User: The target is a putative toxin-antitoxin system toxin component, PIN family, from Chloroflexota.

Target sequence: MPKSNSPEQVSGPRVVIDTNLFVRGLLKGAVTTPLMQAWKGQRLSLVTSEELLAELFEVLARPKFRRYFTRADIHELSELIYERAEIIYPTTRVALCRDPKDDIFLEVAIAGQVAYLITGDDDLKADDALKAKMHIEYGFEIIGVPEFLKLLGQLEAE

Starting binder: MKKLEKELEKARKDYEKSMKRLKKIQKRAEKNRGDFPALNKEFAHMKQVIELQYLAEVKEILEKAQ

Folding the sequences together gives this model.
């Protein structure tokens, strides 16, 4: 009955991936980006929400992006998200980011009790006060892809 | 005209196969998860992407036939 319990062996840290970074990973091919490969290999656990998924698929439907995704890519993405990702429903709103559209990533990271918010957004990565606040109050780190992959490799080696 | 008809039929069959696979993924997700009401909207978006790709393919086939 309790199939919803997390595995006793952690397959990898719980993370939120910002939408633009997610799209960029898909545009370089499903198997060529190390972050997407880590997700497919269960080296990290994706946490997302209905709002983030709606944003992702709305972006993928835009003319300039949809021609780069094969039907097989869409099928694979759908399967990975809906069979493996944790989909949560944040109950607390924040107003912390310079761009209010980015607040949703923090809301999901907080509600999902993640270890990392992985982003390519320079405004988020450079905001030392925000990063310190999220770490101290909620225990997660706002981090870029190269830094996250280095940490992931270190965690797995040790 | 037969070449055109063959290309359009292939495009239609590819679209139908892709849509059937996506619907199977949706049913599997609904069976395996406890929060299914949220899934219909997101699968509708994915079906829309597949449909828009099909319409673009048909448009290209018809433009080539001119």
């Amino acid at each position: 009955m309790p199939k919803s319990n997390s595995p006793e062996q952690v397959s990898g840290p719980r993370v939120v991936i910002d939408t633009n970074l997610f799209v960029r990973g898909l545009l370089k091919g499903a198997v060529t980006t190390p972050l997407m490969q880590a997700w497919k290999g269960q080296r990290l656990s994706l946490v997302t929400s209905e709002e983030l998924l709606a944003e992702l698929f709305e972006v993928l439907a835009r003319p300039k992006f949809r021609r780069y995704f094969t039907r097989a890519d869409i099928h694979e993405l759908s399967e990975l998200i809906y069979e493996r990702a944790e989909i949560i429903y944040p109950t607390t709103r924040v107003a912390l980011c310079r761009d209010p559209k980015d607040d949703i990533f923090l809301e999901v990271a907080i509600a999902g009790q993640v270890a990392y918010l992985i982003t390519g957004d320079d405004d988020l990565k450079a905001d030392d006060a925000l990063k310190a606040k999220m770490h101290i109050e909620y225990g997660f780190e706002i981090i870029g892809v190269p830094e996250f992959l280095k940490l992931l490799g270190q965690l797995e080696a040790e | 005209m037969k070449k055109l008809e063959k290309e359009l039929e292939k495009a239609r069959k590819d679209y139908e196969k892709s849509m059937k696979r996506l619907k199977k993924i949706q049913k599997r997700a609904e069976k395996n998860r406890g929060d299914f009401p949220a899934l219909n909207k997101e699968f509708a978006h994915m079906k829309q992407v597949i449909e828009l790709q099909y319409l673009a393919e048909v448009k290209e086939i018809l433009e080539k036939a001119q």

All structures and effects here are computed, and none is confirmed by experiment.

What does Q53H do in the binder's second helix?

Model: Q53 has no reliable contacts, since the starting binder has no well-defined placement. Predicted affinity rises sharply. H53 hydrogen-bonds to the backbone of target L60 and lies against A61 and R66, probably anchoring the helix. This variant becomes the running best.

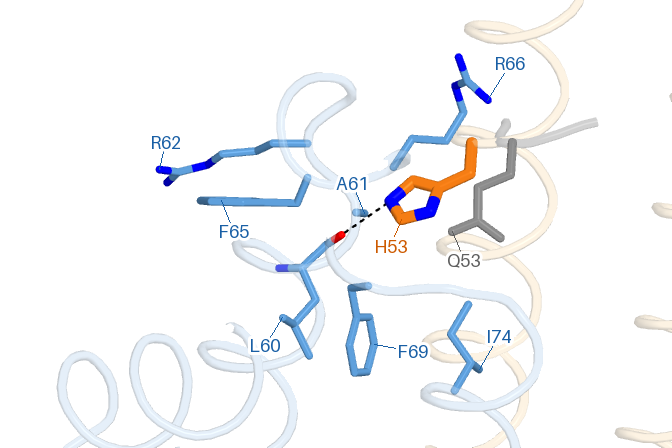
Q53H near target L60, A61 and R66, with the old side chain gray, the new one orange and target residues blue. In every panel, a dashed line is a polar contact in that particular model; the text goes by what most predictions agree on, which may be fewer bonds.

User: Binder E57, one turn along, rests against target R66. What about E57S?

Model: Predicted binding is greatly reduced, and the binder no longer docks reliably. Serine likely lacks the reach and negative charge that suit this arginine.

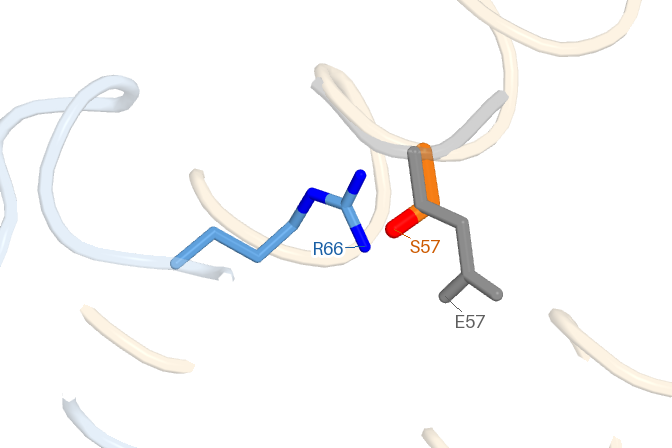
E57S beside target R66.

User: And F43I, where the second helix meets target Y82?

Model: Predicted affinity falls steeply, leaving no dependable placement. Branched isoleucine may fit poorly where a flat ring meets the tyrosine.

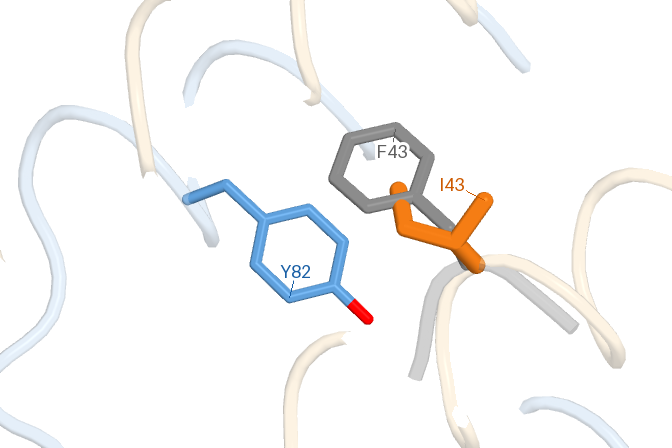
F43I beside target Y82.

User: Binder H53 touches target L60, A61 and R66. How does H53R fare?

Model: Predicted binding is much reduced, with no settled arrangement. Arginine probably cannot reproduce histidine's compact fit, and it brings positive charge toward R66.

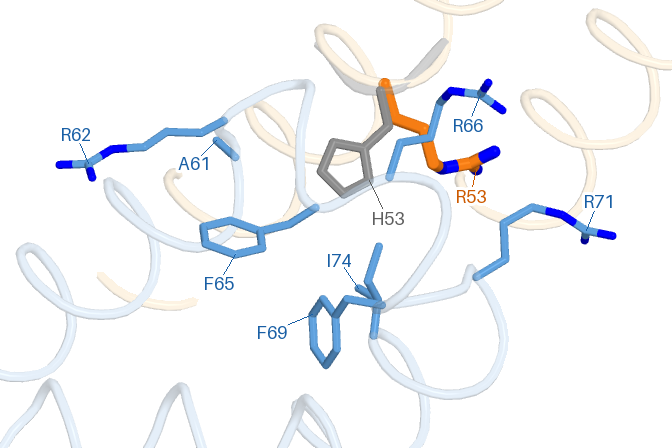
H53R near target A61, R66 and R71.

User: Binder L39, early in the second helix, leans on target Y82. What about L39P?

Model: Predicted affinity falls. P39 only grazes target E50. Binder F36, E42 and H45 gain contacts, but the first helix loses contacts with target R71, H75 and E79. Proline may reshape the start of the second helix and tilt the binder.

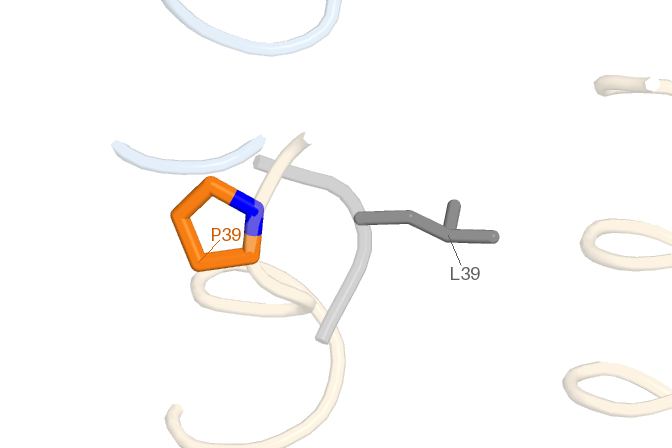
L39P in the binder, with no target residue close enough to draw.

User: What if M46R and H53E come together? Binder M46 sits against target F57 and S78, and H53 holds its site at L60.

Model: There is a large drop in predicted affinity, and no clear binding position. Charge may be unwelcome beside F57, and the histidine's ring is lost, but the pair cannot separate these effects.

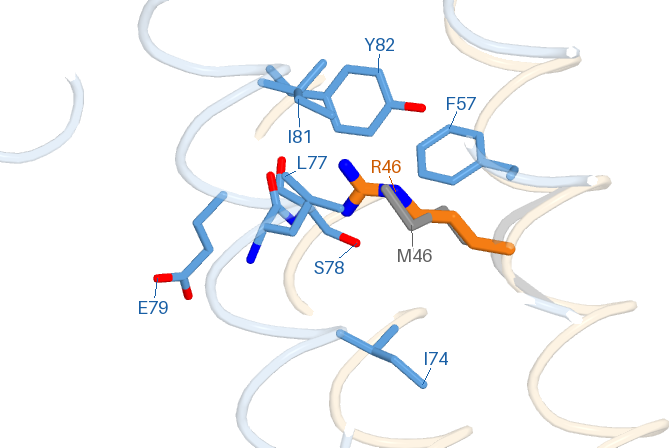
M46R near target F57, I74 and S78.

User: Binder R28, in the first helix, forms salt bridges with target E79 and E83, while F43 meets Y82. What about R28E with F43W?

Model: Predicted binding is heavily reduced and the placement becomes uncertain. Glutamate could repel the acidic pair, and tryptophan could crowd Y82; either may be responsible.

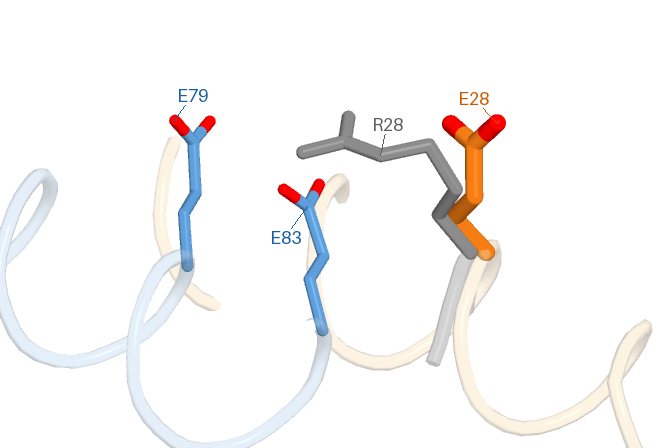
R28E beside target E79 and E83.

User: How about M46P, at the contact with target F57 and S78?

Model: Predicted affinity falls a long way, with no reliable docking. Proline lacks the backbone hydrogen needed in mid-helix and probably distorts the binding face.

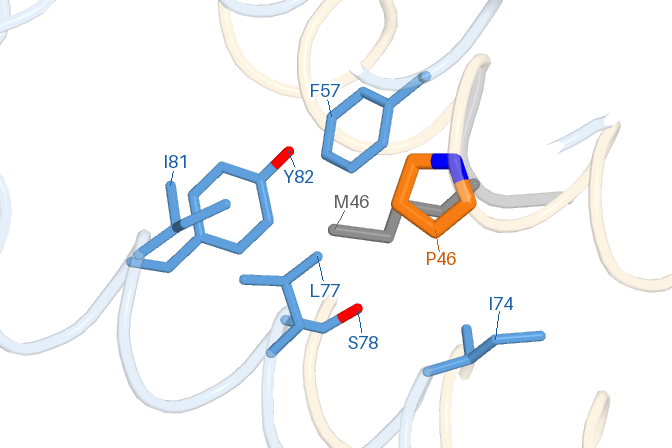
M46P near target F57, S78 and I81.

User: What does F43Y do to the contact with target Y82?

Model: Predicted binding is sharply reduced, and no convincing complex forms. With isoleucine also disfavored, the site seems to need phenylalanine's particular shape here, though the contacts do not show why a hydroxyl costs so much.

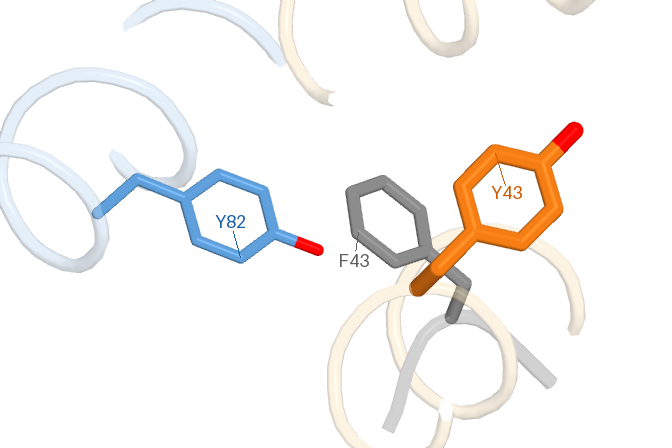
F43Y beside target Y82.

User: Binder E42, in the second helix, touches target L53 and Y82 and lies near the like-charged E50. What about E42K?

Model: Predicted affinity drops steeply, and the binder finds no consistent position. Lysine removes the like-charge pairing, but a long charged side chain may still suit these largely nonpolar neighbors poorly.

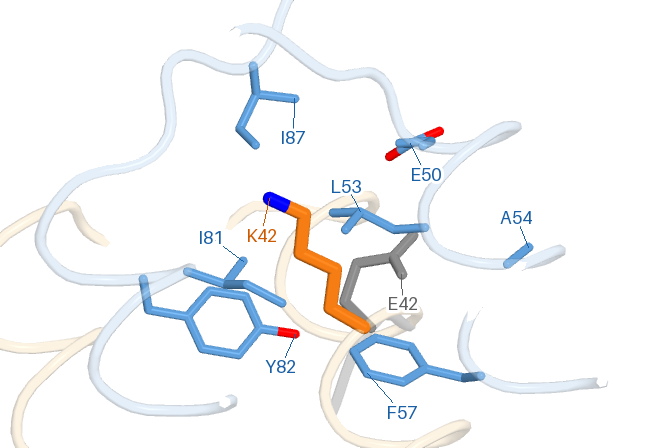
E42K near target E50, L53 and Y82.

User: And M46R alone, replacing the methionine against target F57 and S78?

Model: Predicted binding is again greatly reduced, with no trustworthy placement. This substitution is damaging even without H53E, probably because it forces a bulky charge into a mostly hydrophobic patch.

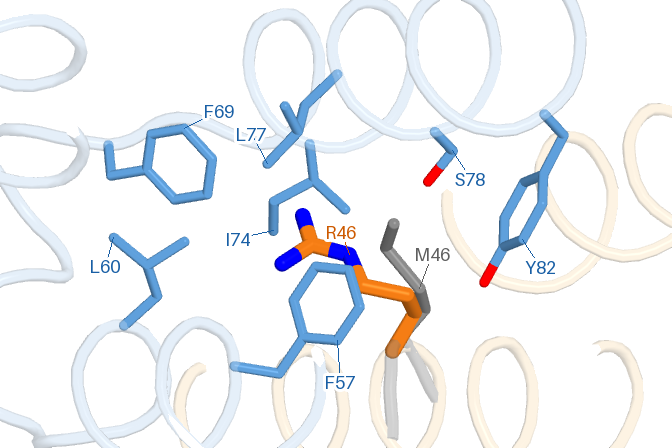
M46R near target F57, L77 and S78.

User: Binder R33, in the loop between the helices, lies on target Y82 and hydrogen-bonds to the backbones of Y82 and A85. What about R33D?

Model: Predicted affinity falls. The binder docks differently, with D33 forming a salt bridge to target R66. Aspartate cannot donate arginine's hydrogen bonds, which likely help locate the loop.

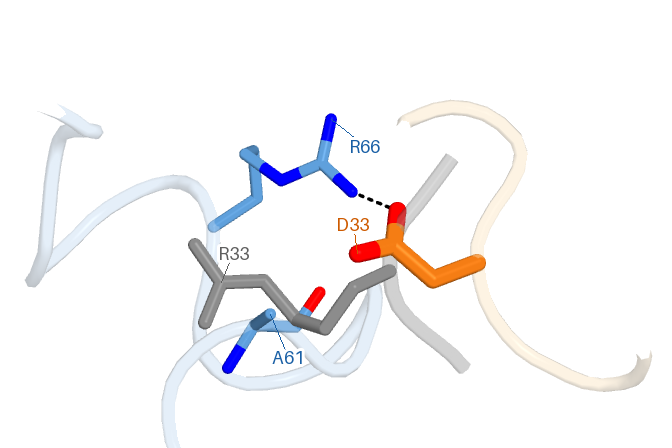
R33D near target A61 and R66.

User: What does E42V do, in place of the glutamate near target E50, L53 and Y82?

Model: Predicted binding is greatly improved. V42 nestles against target E50 and L53, and binder H45 gains a hydrogen bond to E50, although binder L39 and F43 lose contact with Y82. Given the lysine result, a compact, uncharged side chain seems to suit this spot better than either charge. E42V joins Q53H in the running best.

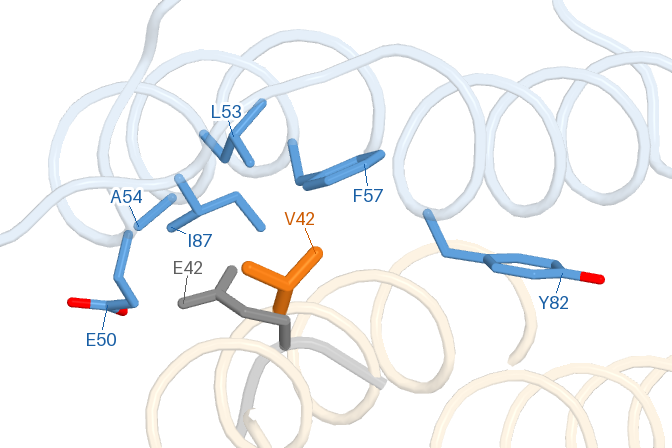
E42V near target E50, L53 and Y82.

User: Binder S18, in the first helix, touches target R71 and hydrogen-bonds with H75, including through backbone. How does S18Q fare?

Model: Predicted affinity falls. Q18 touches both residues and retains the backbone bond, but the other hydrogen bond disappears. Glutamine is probably too long for that geometry.

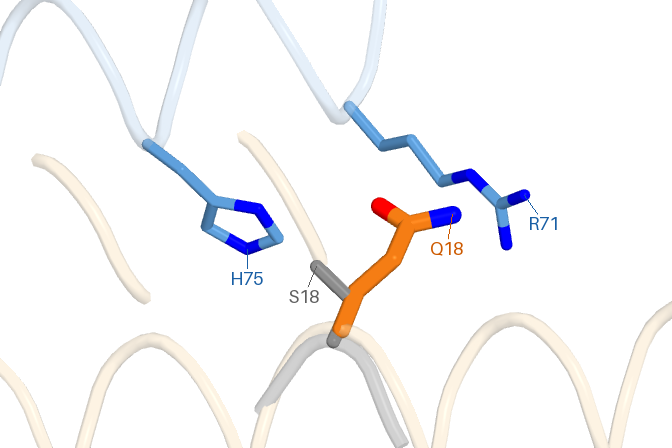
S18Q beside target R71 and H75.

User: What about K17A with M46A? Binder K17, in the first helix, has no lasting contact, while M46 meets target F57 and S78.

Model: Predicted binding is essentially unchanged. A17 stays clear, and A46 only brushes target F57, I74 and S78. Binder L22, A38 and L39 gain contacts while R33 and V42 each lose one, perhaps balancing out. Methionine's bulk appears dispensable, but the running best stays as it is.

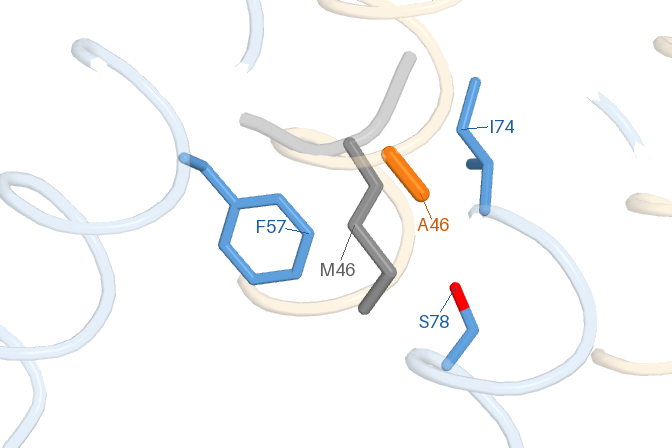
M46A near target F57, I74 and S78.

User: And R33I with H53A? The binder's R33 bonds to the backbones of target Y82 and A85, and its H53 to that of L60.

Model: Predicted affinity falls sharply. The binder adopts another orientation, with I33 by target L60, A61, R71 and I74, and A53 on Y89. Losing both hydrogen-bonding side chains probably frees it to move, though their shares are unknown.

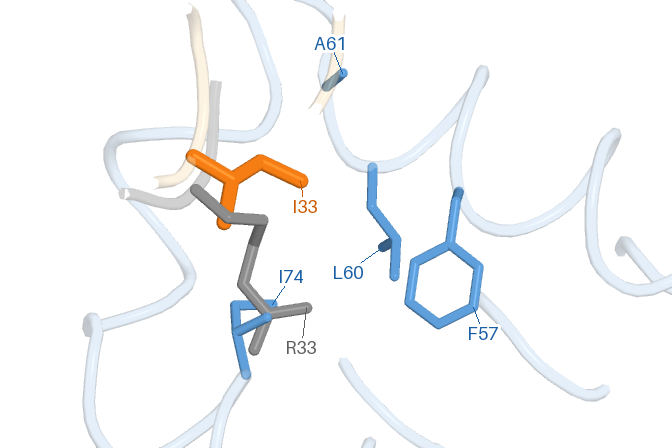
R33I near target L60, A61 and I74.

User: What about N40E with M46A? Binder N40, in the second helix, has no persistent contact, and M46 lies against target F57 and S78.

Model: Predicted binding is improved. E40 makes no regular contact, and A46 only skims the target. Binder L22 gains target H75 and F36 gains I81 and Y82, while R33, A38 and V42 each lose a contact. The binder may seat slightly differently, but the contacts do not clearly explain the gain, and neither substitution is tested alone. Both enter the running best.

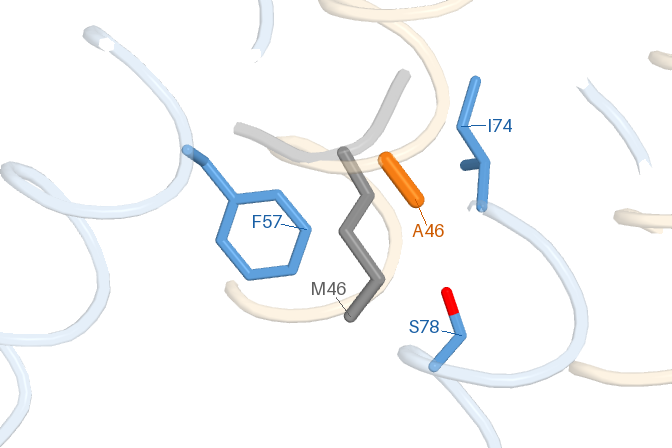
M46A beside target F57, I74 and S78.

User: How about I50L with I61L in the second helix? Binder I50 touches target I74, and I61 has no stable contact.

Model: Predicted affinity holds about level, so the running best stands. L50 touches target I74 and R71, while L61 stays clear. R71 trades its salt bridge with binder E57 for one with D14. Similar hydrophobic side chains seem interchangeable here.

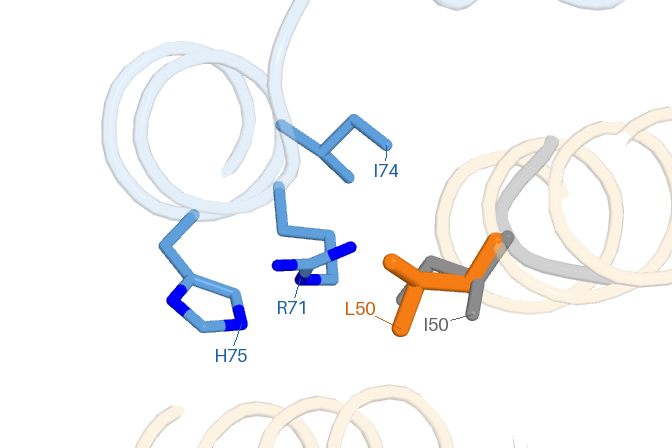
I50L near target R71, I74 and H75.

User: And D14N with F36N? Binder D14, in the first helix, grazes target R71, while F36 in the loop covers I81, Y82 and I87.

Model: Predicted binding is reduced. N14 still grazes R71, but N36 has no sustained contact. Binder P37 loses target I87 and Y89, A38 shifts from E50 to I87, and H45 gains a hydrogen bond to E50. Lost hydrophobic cover is a plausible cause, although D14N may contribute.

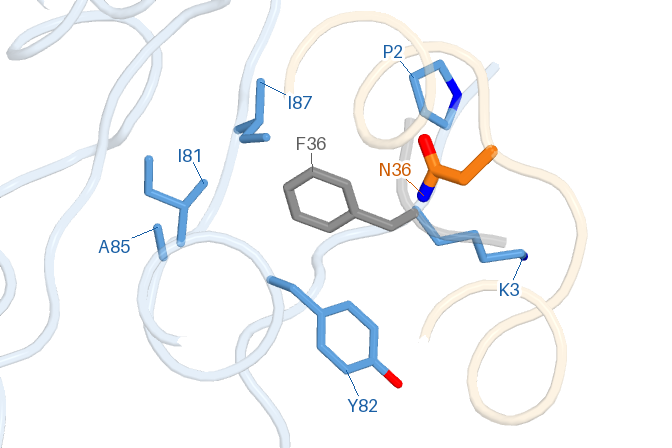
F36N near target I81, Y82 and I87.

User: Which design comes out best overall, and what does this target want?

Model: The best carries N40E, E42V, M46A and Q53H. Its interface is confidently modelled, and its predicted affinity is far above the start's.

Final binder: MKKLEKELEKARKDYEKSMKRLKKIQKRAEKNRGDFPALEKVFAHAKQVIELHYLAEVKEILEKAQ

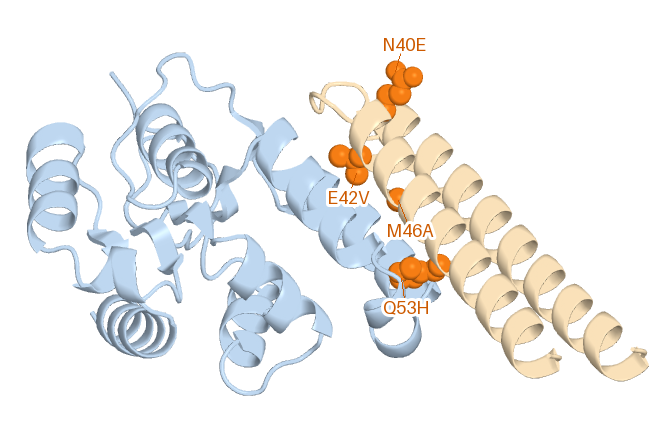
The final complex, with the target pale blue, the binder pale orange and side chains that differ from the start as orange spheres.

The predictions favor histidine at binder position 53, bonding to the backbone of target L60, with E57 next to target R66 and R71. They favor a compact nonpolar residue at binder 42, beside target E50 and I81, and phenylalanine at 43, against S78 and Y82. Binder 46 accepts alanine or methionine, and 50 accepts isoleucine or leucine.

In the loop, they favor R33 bonding to the backbone of target Y82, and probably an aromatic residue at 36 over I81, Y82 and I87. Along the first helix, binder S18 suits target H75, and R28 complements E79, though that arginine is only tested in a pair.

The predictions argue against proline at binder 39 or 46, charge at 42, arginine at 46 or 53, and substitutions that give up the hydrogen bonds at 18 and 33.